Interviewer: A binder for this site has to cover a greasy patch and satisfy charge at the same time, because small hydrophobic side chains sit among several arginines and an aspartate. The target is a MarR family transcriptional regulator from Eubacteriales, and the binder is an 82-residue minibinder. Every structure and binding effect discussed here is a computer prediction; none has been measured at the bench.

Target sequence: MTTDAVYFTINLKRGLPMDRNLEVLNHLIVDTFNEILKVEEQSLRLVAGSAITVNEVHTLDAIGQGELLTISELASEMMVTVSTMTIAVNRLEKKGLVERERAGHDKRVVRVRLTDRGRSLAYVHRRFHRRMVKAVAERLTAEEIKILTQSMENLKAFFHAENKSNAKNIVQDE

Starting binder sequence: SLKERIEKAIARIKEMIKKLKADAKNANPKHMPRIKLLFKKLDKYLAELEEAAAEGDYDAVEEAYDEAMETYVIISFLVADN

The two are predicted to dock like this:
Amino acid sequence: MTTDAVYFTINLKRGLPMDRNLEVLNHLIVDTFNEILKVEEQSLRLVAGSAITVNEVHTLDAIGQGELLTISELASEMMVTVSTMTIAVNRLEKKGLVERERAGHDKRVVRVRLTDRGRSLAYVHRRFHRRMVKAVAERLTAEEIKILTQSMENLKAFFHAENKSNAKNIVQDE
Amino acid sequence: SLKERIEKAIARIKEMIKKLKADAKNANPKHMPRIKLLFKKLDKYLAELEEAAAEGDYDAVEEAYDEAMETYVIISFLVADN
């Protein structure tokens, strides 16, 4: 009770150095990304029920955008372990969404590609994203879109650099 | 050309639909009423796609193709579900 009052006061003072606008922005960033994920989950549930997750469709998208990447290359691109990517690819292959392709001259090289079903699902997912972005953009002026795009590029570059720094400390012995 | 690419895409989706209809014959009976309804929708979107392509209305082509692909994916997962 008294401890809770002291804790509340300390946290309030720690928030005082942060601008009011920065506090609002912080909550908006977290809430916006959570809402985007919820809308993605709902969209996938409409077309595939519980058969596929948002993470799995993002893996499909990465496979489709690559030029027949290996599991190791996919793991690097998605910043996960090879073991994690192998499990993901196995699950997608069992669902008939991806298939492994061995190189003709070196059968030890195994690459991953989308099946027709996988390509169709990735297409529907990308179309959903384009429709969502178009609907958001209709609520904004051209100048607001330009500023938002610049801000999002800066955020992406920051988090990409953070992810690369953290990935250097991860052991990948699988 | 754009017209040739559209014609090839239409031919491809028609092939995919034909194969899906064959696979659907073995689908779980509990899904069959919904699968039949969705194939009616898919046939409608395919007809709209072909009409839009013949008229050269490329915005209508894109919309009909998107609706057909979405319907195809829904059916595909119903057919695969036990």
């Amino acid at each position: 009770m008294t401890t809770d009052a002291v804790y509340f006061t300390i946290n309030l003072k720690r928030g005082l150095p942060m601008d009011r606008n920065l506090e609002v922005l912080n909550h908006l960033i977290v809430d916006t990304f959570n809402e985007i994920l919820k809308v993605e989950e709902q969209s996938l549930r409409l077309v595939a029920g519980s058969a596929i997750t948002v993470n799995e469709v993002h893996t499909l998208d990465a496979i489709g955008q690559g030029e027949l990447l290996t599991i190791s290359e996919l793991a690097s691109e998605m910043m996960v372990t090879v073991s994690t990517m192998t499990i993901a690819v196995n699950r997608l292959e069992k669902k008939g969404l991806v298939e492994r392709e061995r190189a003709g001259h070196d059968k030890r090289v195994v690459r991953v590609r989308l099946t027709d079903r996988g390509r169709s699902l990735a297409y529907v997912h990308r179309r959903f994203h384009r429709r969502m972005v178009k609907a958001v953009a209709e609520r904004l002026t051209a100048e607001e879109i330009k500023i938002l795009t610049q801000s999002m590029e800066n955020l992406k570059a920051f988090f990409h650099a953070e992810n690369k720094s953290n990935a250097k400390n991860i052991v990948q012995d699988e | 050309s754009l017209k040739e690419r559209i014609e090839k895409a239409i031919a491809r989706i028609k092939e995919m639909i034909k194969k899906l209809k064959a696979d659907a014959k073995n689908a779980n009976p509990k899904h069959m009423p919904r699968i039949k309804l969705l194939f009616k929708k898919l046939d409608k979107y395919l007809a709209e796609l072909e009409e839009a392509a013949a008229e050269g209305d490329y915005d209508a082509v894109e919309e009909a193709y998107d609706e057909a692909m979405e319907t195809y994916v829904i059916i595909s997962f119903l057919v695969a579900d036990n």

How does the starting binder meet that surface?

Designer: Mostly through its third helix. Binder Phe77 sits among the target's Ala48, Ala51, Leu97 and Leu121, and binder Val73 touches target Val47, Ser120, Leu121 and Val124. Around them, binder Asp66 pairs with target Arg127 and hydrogen-bonds to Tyr123, while Arg12 on the first helix pairs with target Asp116. This is the first template.

Interviewer: Binder Glu70 lies on the third helix, against target Val47. What does p.Glu70Ile do?

Designer: It is expected to help, so this mutant becomes the template. Glu70 places a charged side chain against a valine; Ile70 rests on target Val124 instead. Greasy against greasy is probably the better match. Binder Glu62 also gains a salt bridge with target Arg127.

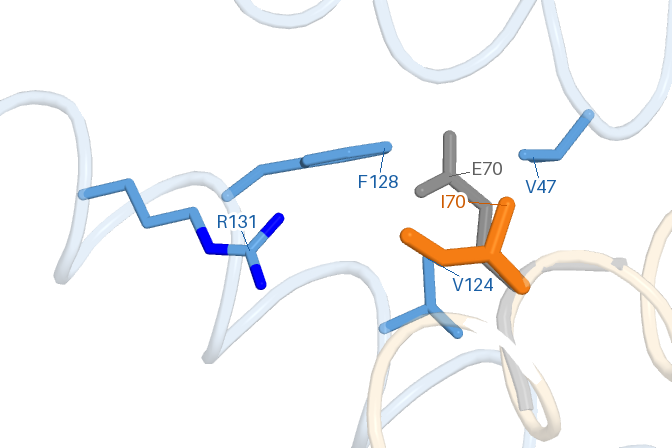
Close-up of p.Glu70Ile, with the old side chain in gray, the new one in orange and target residues Val47, Val124, Phe128 and Arg131 in blue. These views use one predicted model apiece and draw its polar contacts as dashes; the text goes by what most predictions agree on, which may be fewer bonds.

Interviewer: That new Glu62 contact invites a test. What about p.Glu62Lys, which reverses the charge?

Designer: Predicted affinity is about the same, and the template stays. Glu62 pairs with target Arg127; Lys62 loses that and sits near target Arg130, another positive charge. One would expect a penalty, so the salt bridge probably contributes little here.

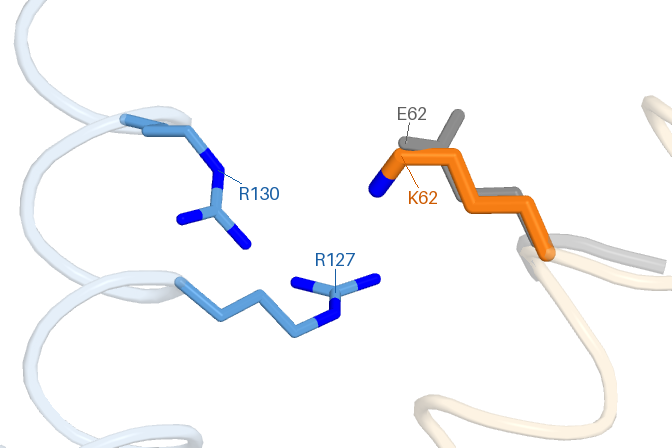
Close-up of p.Glu62Lys near target residues Arg127 and Arg130.

Interviewer: Now a mutant with three changes: p.Lys21Arg/p.Ala22Glu/p.His31Asn. The first two are on the first helix, the third on the second.

Designer: Binding is predicted to be essentially unchanged, so the template is kept. None of the three positions has a steady contact with the target before or after, which fits the flat result.

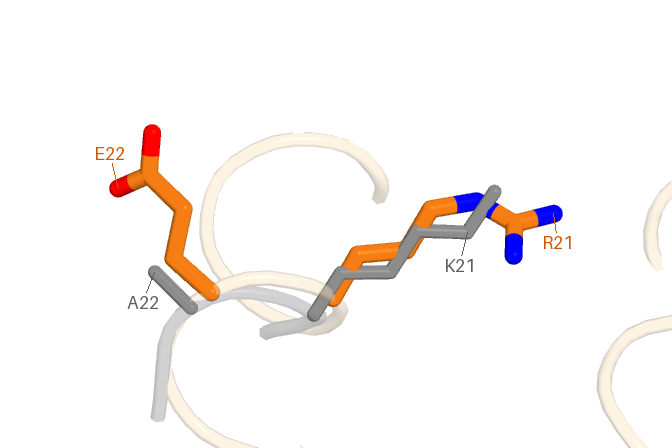
Close-up of p.Lys21Arg and p.Ala22Glu, with no target residue close enough to be drawn.

Interviewer: And p.Lys21Arg alone?

Designer: Again no real difference is expected, and the template stands. Lysine and arginine are both positively charged, and neither reaches the target from position 21.

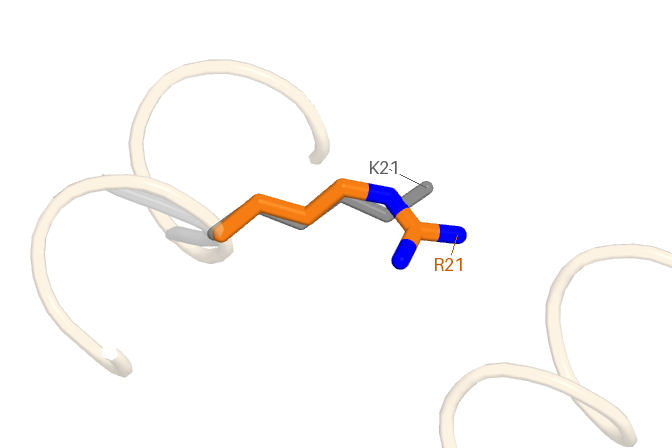
Close-up of p.Lys21Arg alone, with no target residue nearby.

Interviewer: The next mutant alters three positions at the interface: p.Arg12Glu/p.Glu67His/p.Tyr72Met. What happens?

Designer: It is predicted to weaken binding greatly, and the template is retained. Arg12 pairs with target Asp116, although target Arg119 is also close; Glu12 would carry the same charge as Asp116, and the contact disappears. Tyr72 rests on target Ser120, and Met72 does not. Glu67 has only a marginal contact with target Arg131, which His67 loses. The reversed charge at position 12 is a plausible cause, but the three changes are not separated.

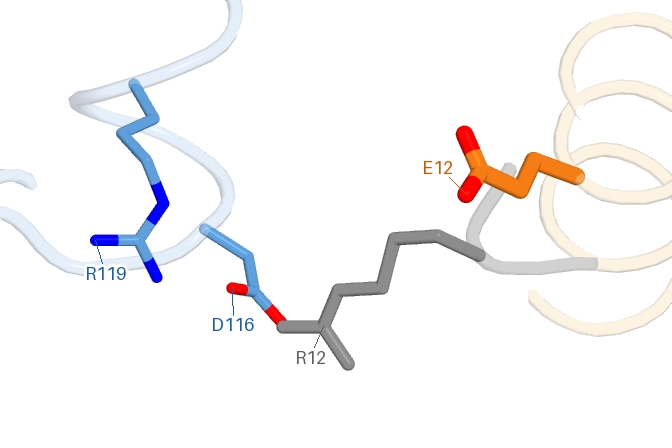
Close-up of p.Arg12Glu near target residues Asp116 and Arg119.

Interviewer: Back to the first helix, with p.Ala22Glu by itself.

Designer: Predicted affinity barely moves, so the template remains. Position 22 faces away from the target with either residue. In the model, binder Val73 loses its contact with target Val124, apparently at no cost.

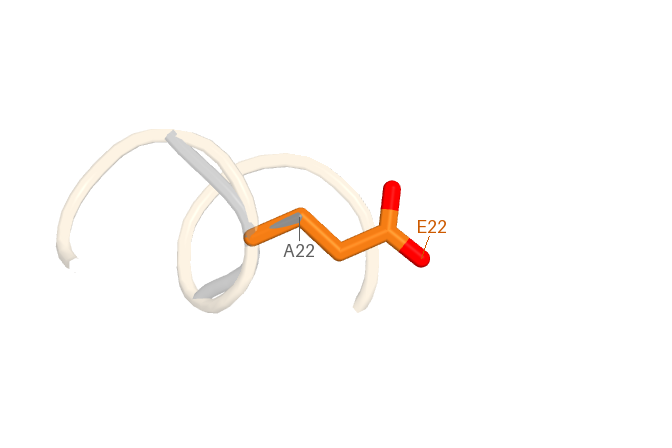
Close-up of p.Ala22Glu, where no target residue is near enough to be shown.

Interviewer: What about p.Asp66Trp/p.Glu67Lys/p.Ile74Leu, all on the third helix?

Designer: This mutant is expected to hurt binding badly, and the template is unchanged. Asp66 pairs with target Arg127 and Arg131 and hydrogen-bonds to Tyr123. Trp66 touches Val124, Arg127, Phe128 and Arg131, but it has no negative charge to offer the arginines, which may be the main loss. Lys67 makes no steady contact, and Leu74 still touches target Val47 as Ile74 does. The blame cannot be assigned firmly to one change.

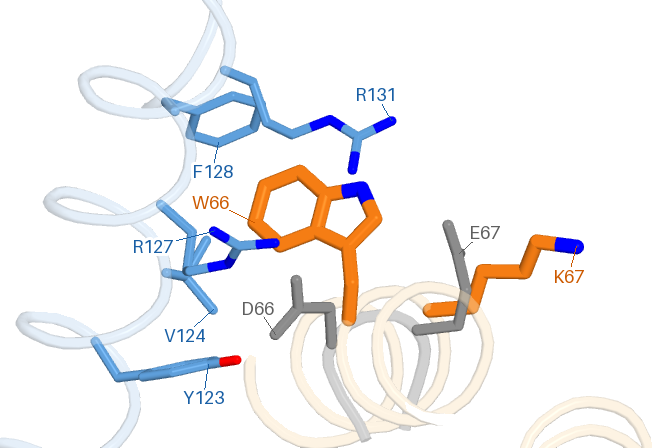
Close-up of p.Asp66Trp and p.Glu67Lys near target residues Tyr123, Val124, Arg127, Phe128 and Arg131.

Interviewer: Then p.Arg12Ser/p.Glu62Arg/p.Phe77Leu, which reaches both the charged rim and the greasy pocket.

Designer: Predicted affinity is far lower, and the template holds. The model does not settle on a reliable placement for this mutant, so its new contacts can't be read. What is at stake is clear from the template: Arg12 with target Asp116, Glu62 with Arg127, and Phe77 among Ala48, Ala51, Leu97 and Leu121. Leucine is smaller than phenylalanine and may fill that pocket less well, but the changes come as a set.

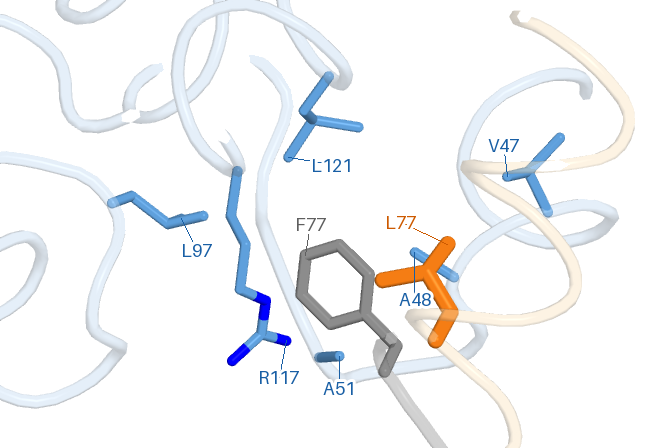
Close-up of p.Phe77Leu near target residues Val47, Ala48, Ala51, Leu97, Arg117 and Leu121.

Interviewer: Position 67 has appeared twice in company. What does p.Glu67Met do alone?

Designer: Almost nothing, by prediction, and the template stays as it is. Glu67 only grazes target Arg131, and Met67 has no steady contact, so there is little to lose.

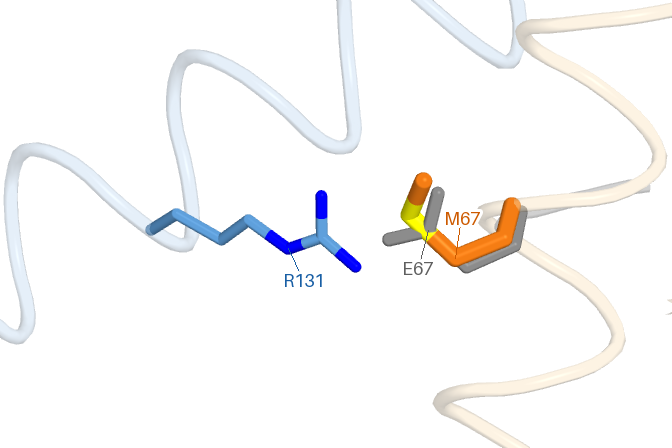
Close-up of p.Glu67Met near target residue Arg131.

Interviewer: Consider p.Ile70Met/p.Ser76Pro/p.Phe77Asp.

Designer: Binding is predicted to be much weaker, so the template survives. Phe77 gives up its whole greasy pocket, and Asp77 pairs with target Arg117 instead. Pro76 loses the hydrogen bond that Ser76 makes to Arg117. Met70 still touches target Val124 and adds Arg127. Several new salt bridges form elsewhere, yet they don't rescue the mutant. A charged residue in place of a buried aromatic is a likely culprit, though proline can also disturb a helix.

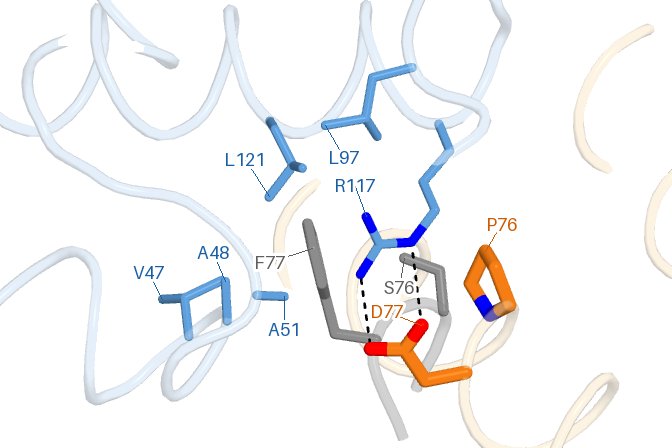
Close-up of p.Phe77Asp and p.Ser76Pro near target residues Val47, Ala48, Ala51, Leu97, Arg117 and Leu121.

Interviewer: Binder Met69 touches target Ser120 and Tyr123. What if it is trimmed, p.Met69Ala?

Designer: Little change is expected, and the template is kept. Ala69 still touches Tyr123 but loses Ser120. The methionine's extra bulk seems to earn little here.

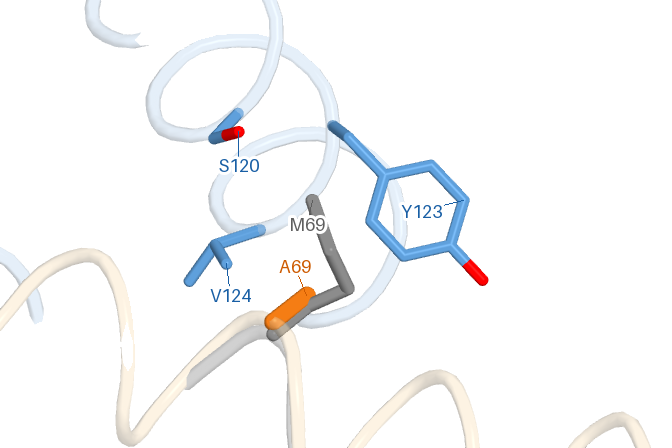
Close-up of p.Met69Ala near target residues Ser120, Tyr123 and Val124.

Interviewer: And p.Val73Ile, which adds a single carbon at the center of the interface?

Designer: It is predicted to weaken binding severely, and the template stands. Val73 touches target Val47, Ser120, Leu121 and Val124; Ile73 keeps only Val47 and Leu121, and neighboring Phe77 loses Leu97. The extra bulk probably doesn't fit this tight spot. As the only change, it carries the whole effect.

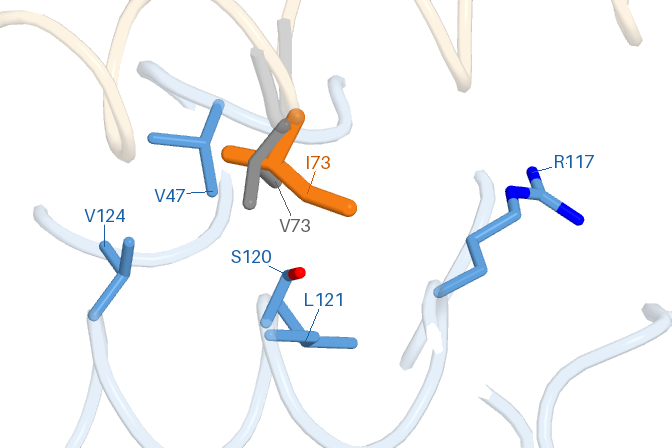
Close-up of p.Val73Ile near target residues Val47, Arg117, Ser120, Leu121 and Val124.

Interviewer: Next, p.Lys21Arg/p.Met69Ile/p.Ile74Lys. The last puts a charge where an isoleucine meets target Val47.

Designer: This mutant is expected to help, and it becomes the new template with all three changes. Ile69 keeps the contacts with target Ser120 and Tyr123, and Lys74 still lies against Val47. Ile70 now also reaches Arg127, and Tyr72 reaches Arg117, while Glu62 loses its salt bridge with Arg127. Arg21 makes no contact and was neutral alone, so the gain more likely comes from 69, 74 or both. The contacts don't say which.

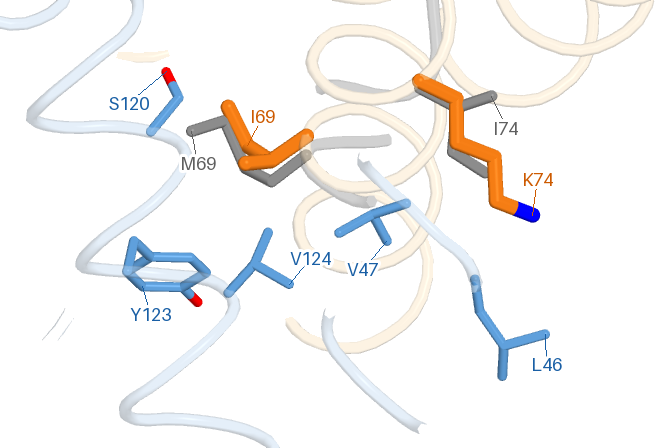
Close-up of p.Met69Ile and p.Ile74Lys near target residues Leu46, Val47, Ser120, Tyr123 and Val124.

Interviewer: What does p.Tyr45Leu/p.Ile69Met/p.Lys74Gln do to this template?

Designer: Predicted affinity is lower, and the template stays. Met69 keeps the contacts of Ile69, and Gln74 even adds a hydrogen bond to the backbone of target Leu46. Against that, Ile70 loses Arg127, Tyr72 loses Arg117, and binder Met16 loses Asp116. Those losses may explain the drop, but no one change can be singled out; position 45 has no steady target contact.

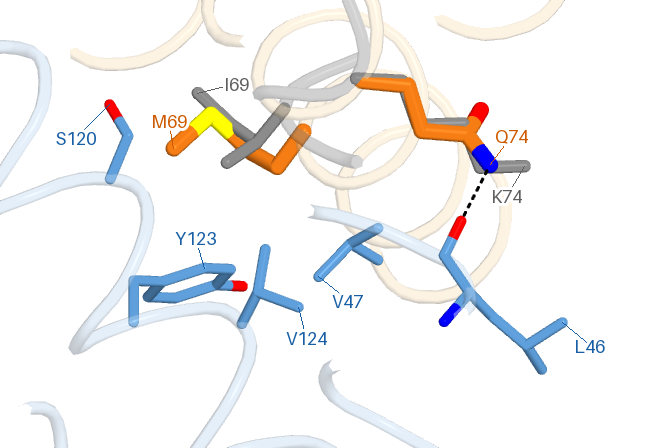
Close-up of p.Ile69Met and p.Lys74Gln near target residues Leu46, Val47, Ser120, Tyr123 and Val124.

Interviewer: Does p.Ala22Glu behave differently on the new template?

Designer: No, predicted binding is again about level, and the template is not replaced. Position 22 still makes no steady contact with the target.

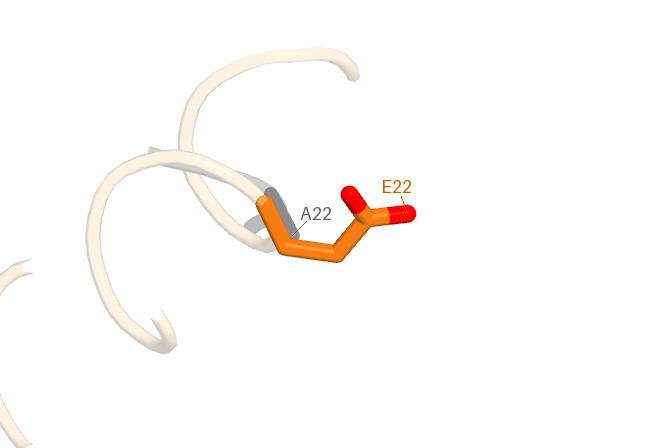
Close-up of p.Ala22Glu on the newer template, with no target residue close enough to be drawn.

Interviewer: That is the last mutant. Which design is best overall?

Designer: The template carrying p.Lys21Arg/p.Met69Ile/p.Glu70Ile/p.Ile74Lys. Its predicted affinity is far higher than that of the starting binder.

Final binder sequence: SLKERIEKAIARIKEMIKKLRADAKNANPKHMPRIKLLFKKLDKYLAELEEAAAEGDYDAVEEAYDEAIITYVKISFLVADN

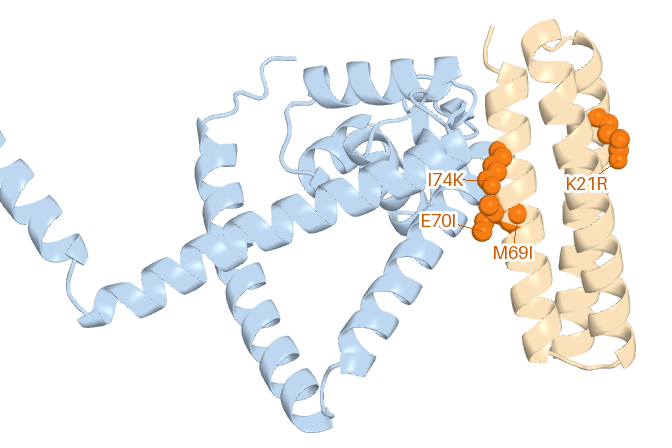
The whole final complex, with the target in pale blue, the binder in pale orange and the side chains that differ from the start as orange spheres.

Interviewer: So what does this target want from a binder?

Designer: The predictions favor a third helix with a greasy center and a charged or polar rim. Position 73 wants valine: even isoleucine is predicted to cost a lot. Position 77 favors phenylalanine among Ala48, Ala51, Leu97 and Leu121; the mutants with leucine or aspartate there do far worse, though always with other changes. At position 70, isoleucine is preferred to glutamate.

On the rim, the predictions favor keeping Asp66 for target Arg127 and Tyr123, and Arg12 for target Asp116. Both lessons rest on combined mutants, so they are likely rather than proven. Isoleucine at 69 with lysine at 74 looks favorable as a pair, but their separate shares are unknown.

Positions 21 and 22 tolerate change, as does 67 when glutamate becomes methionine. What to avoid is extra bulk at 73, charge in the pocket around 77, and trust in contact counting alone: Glu62 can lose its salt bridge at no predicted cost.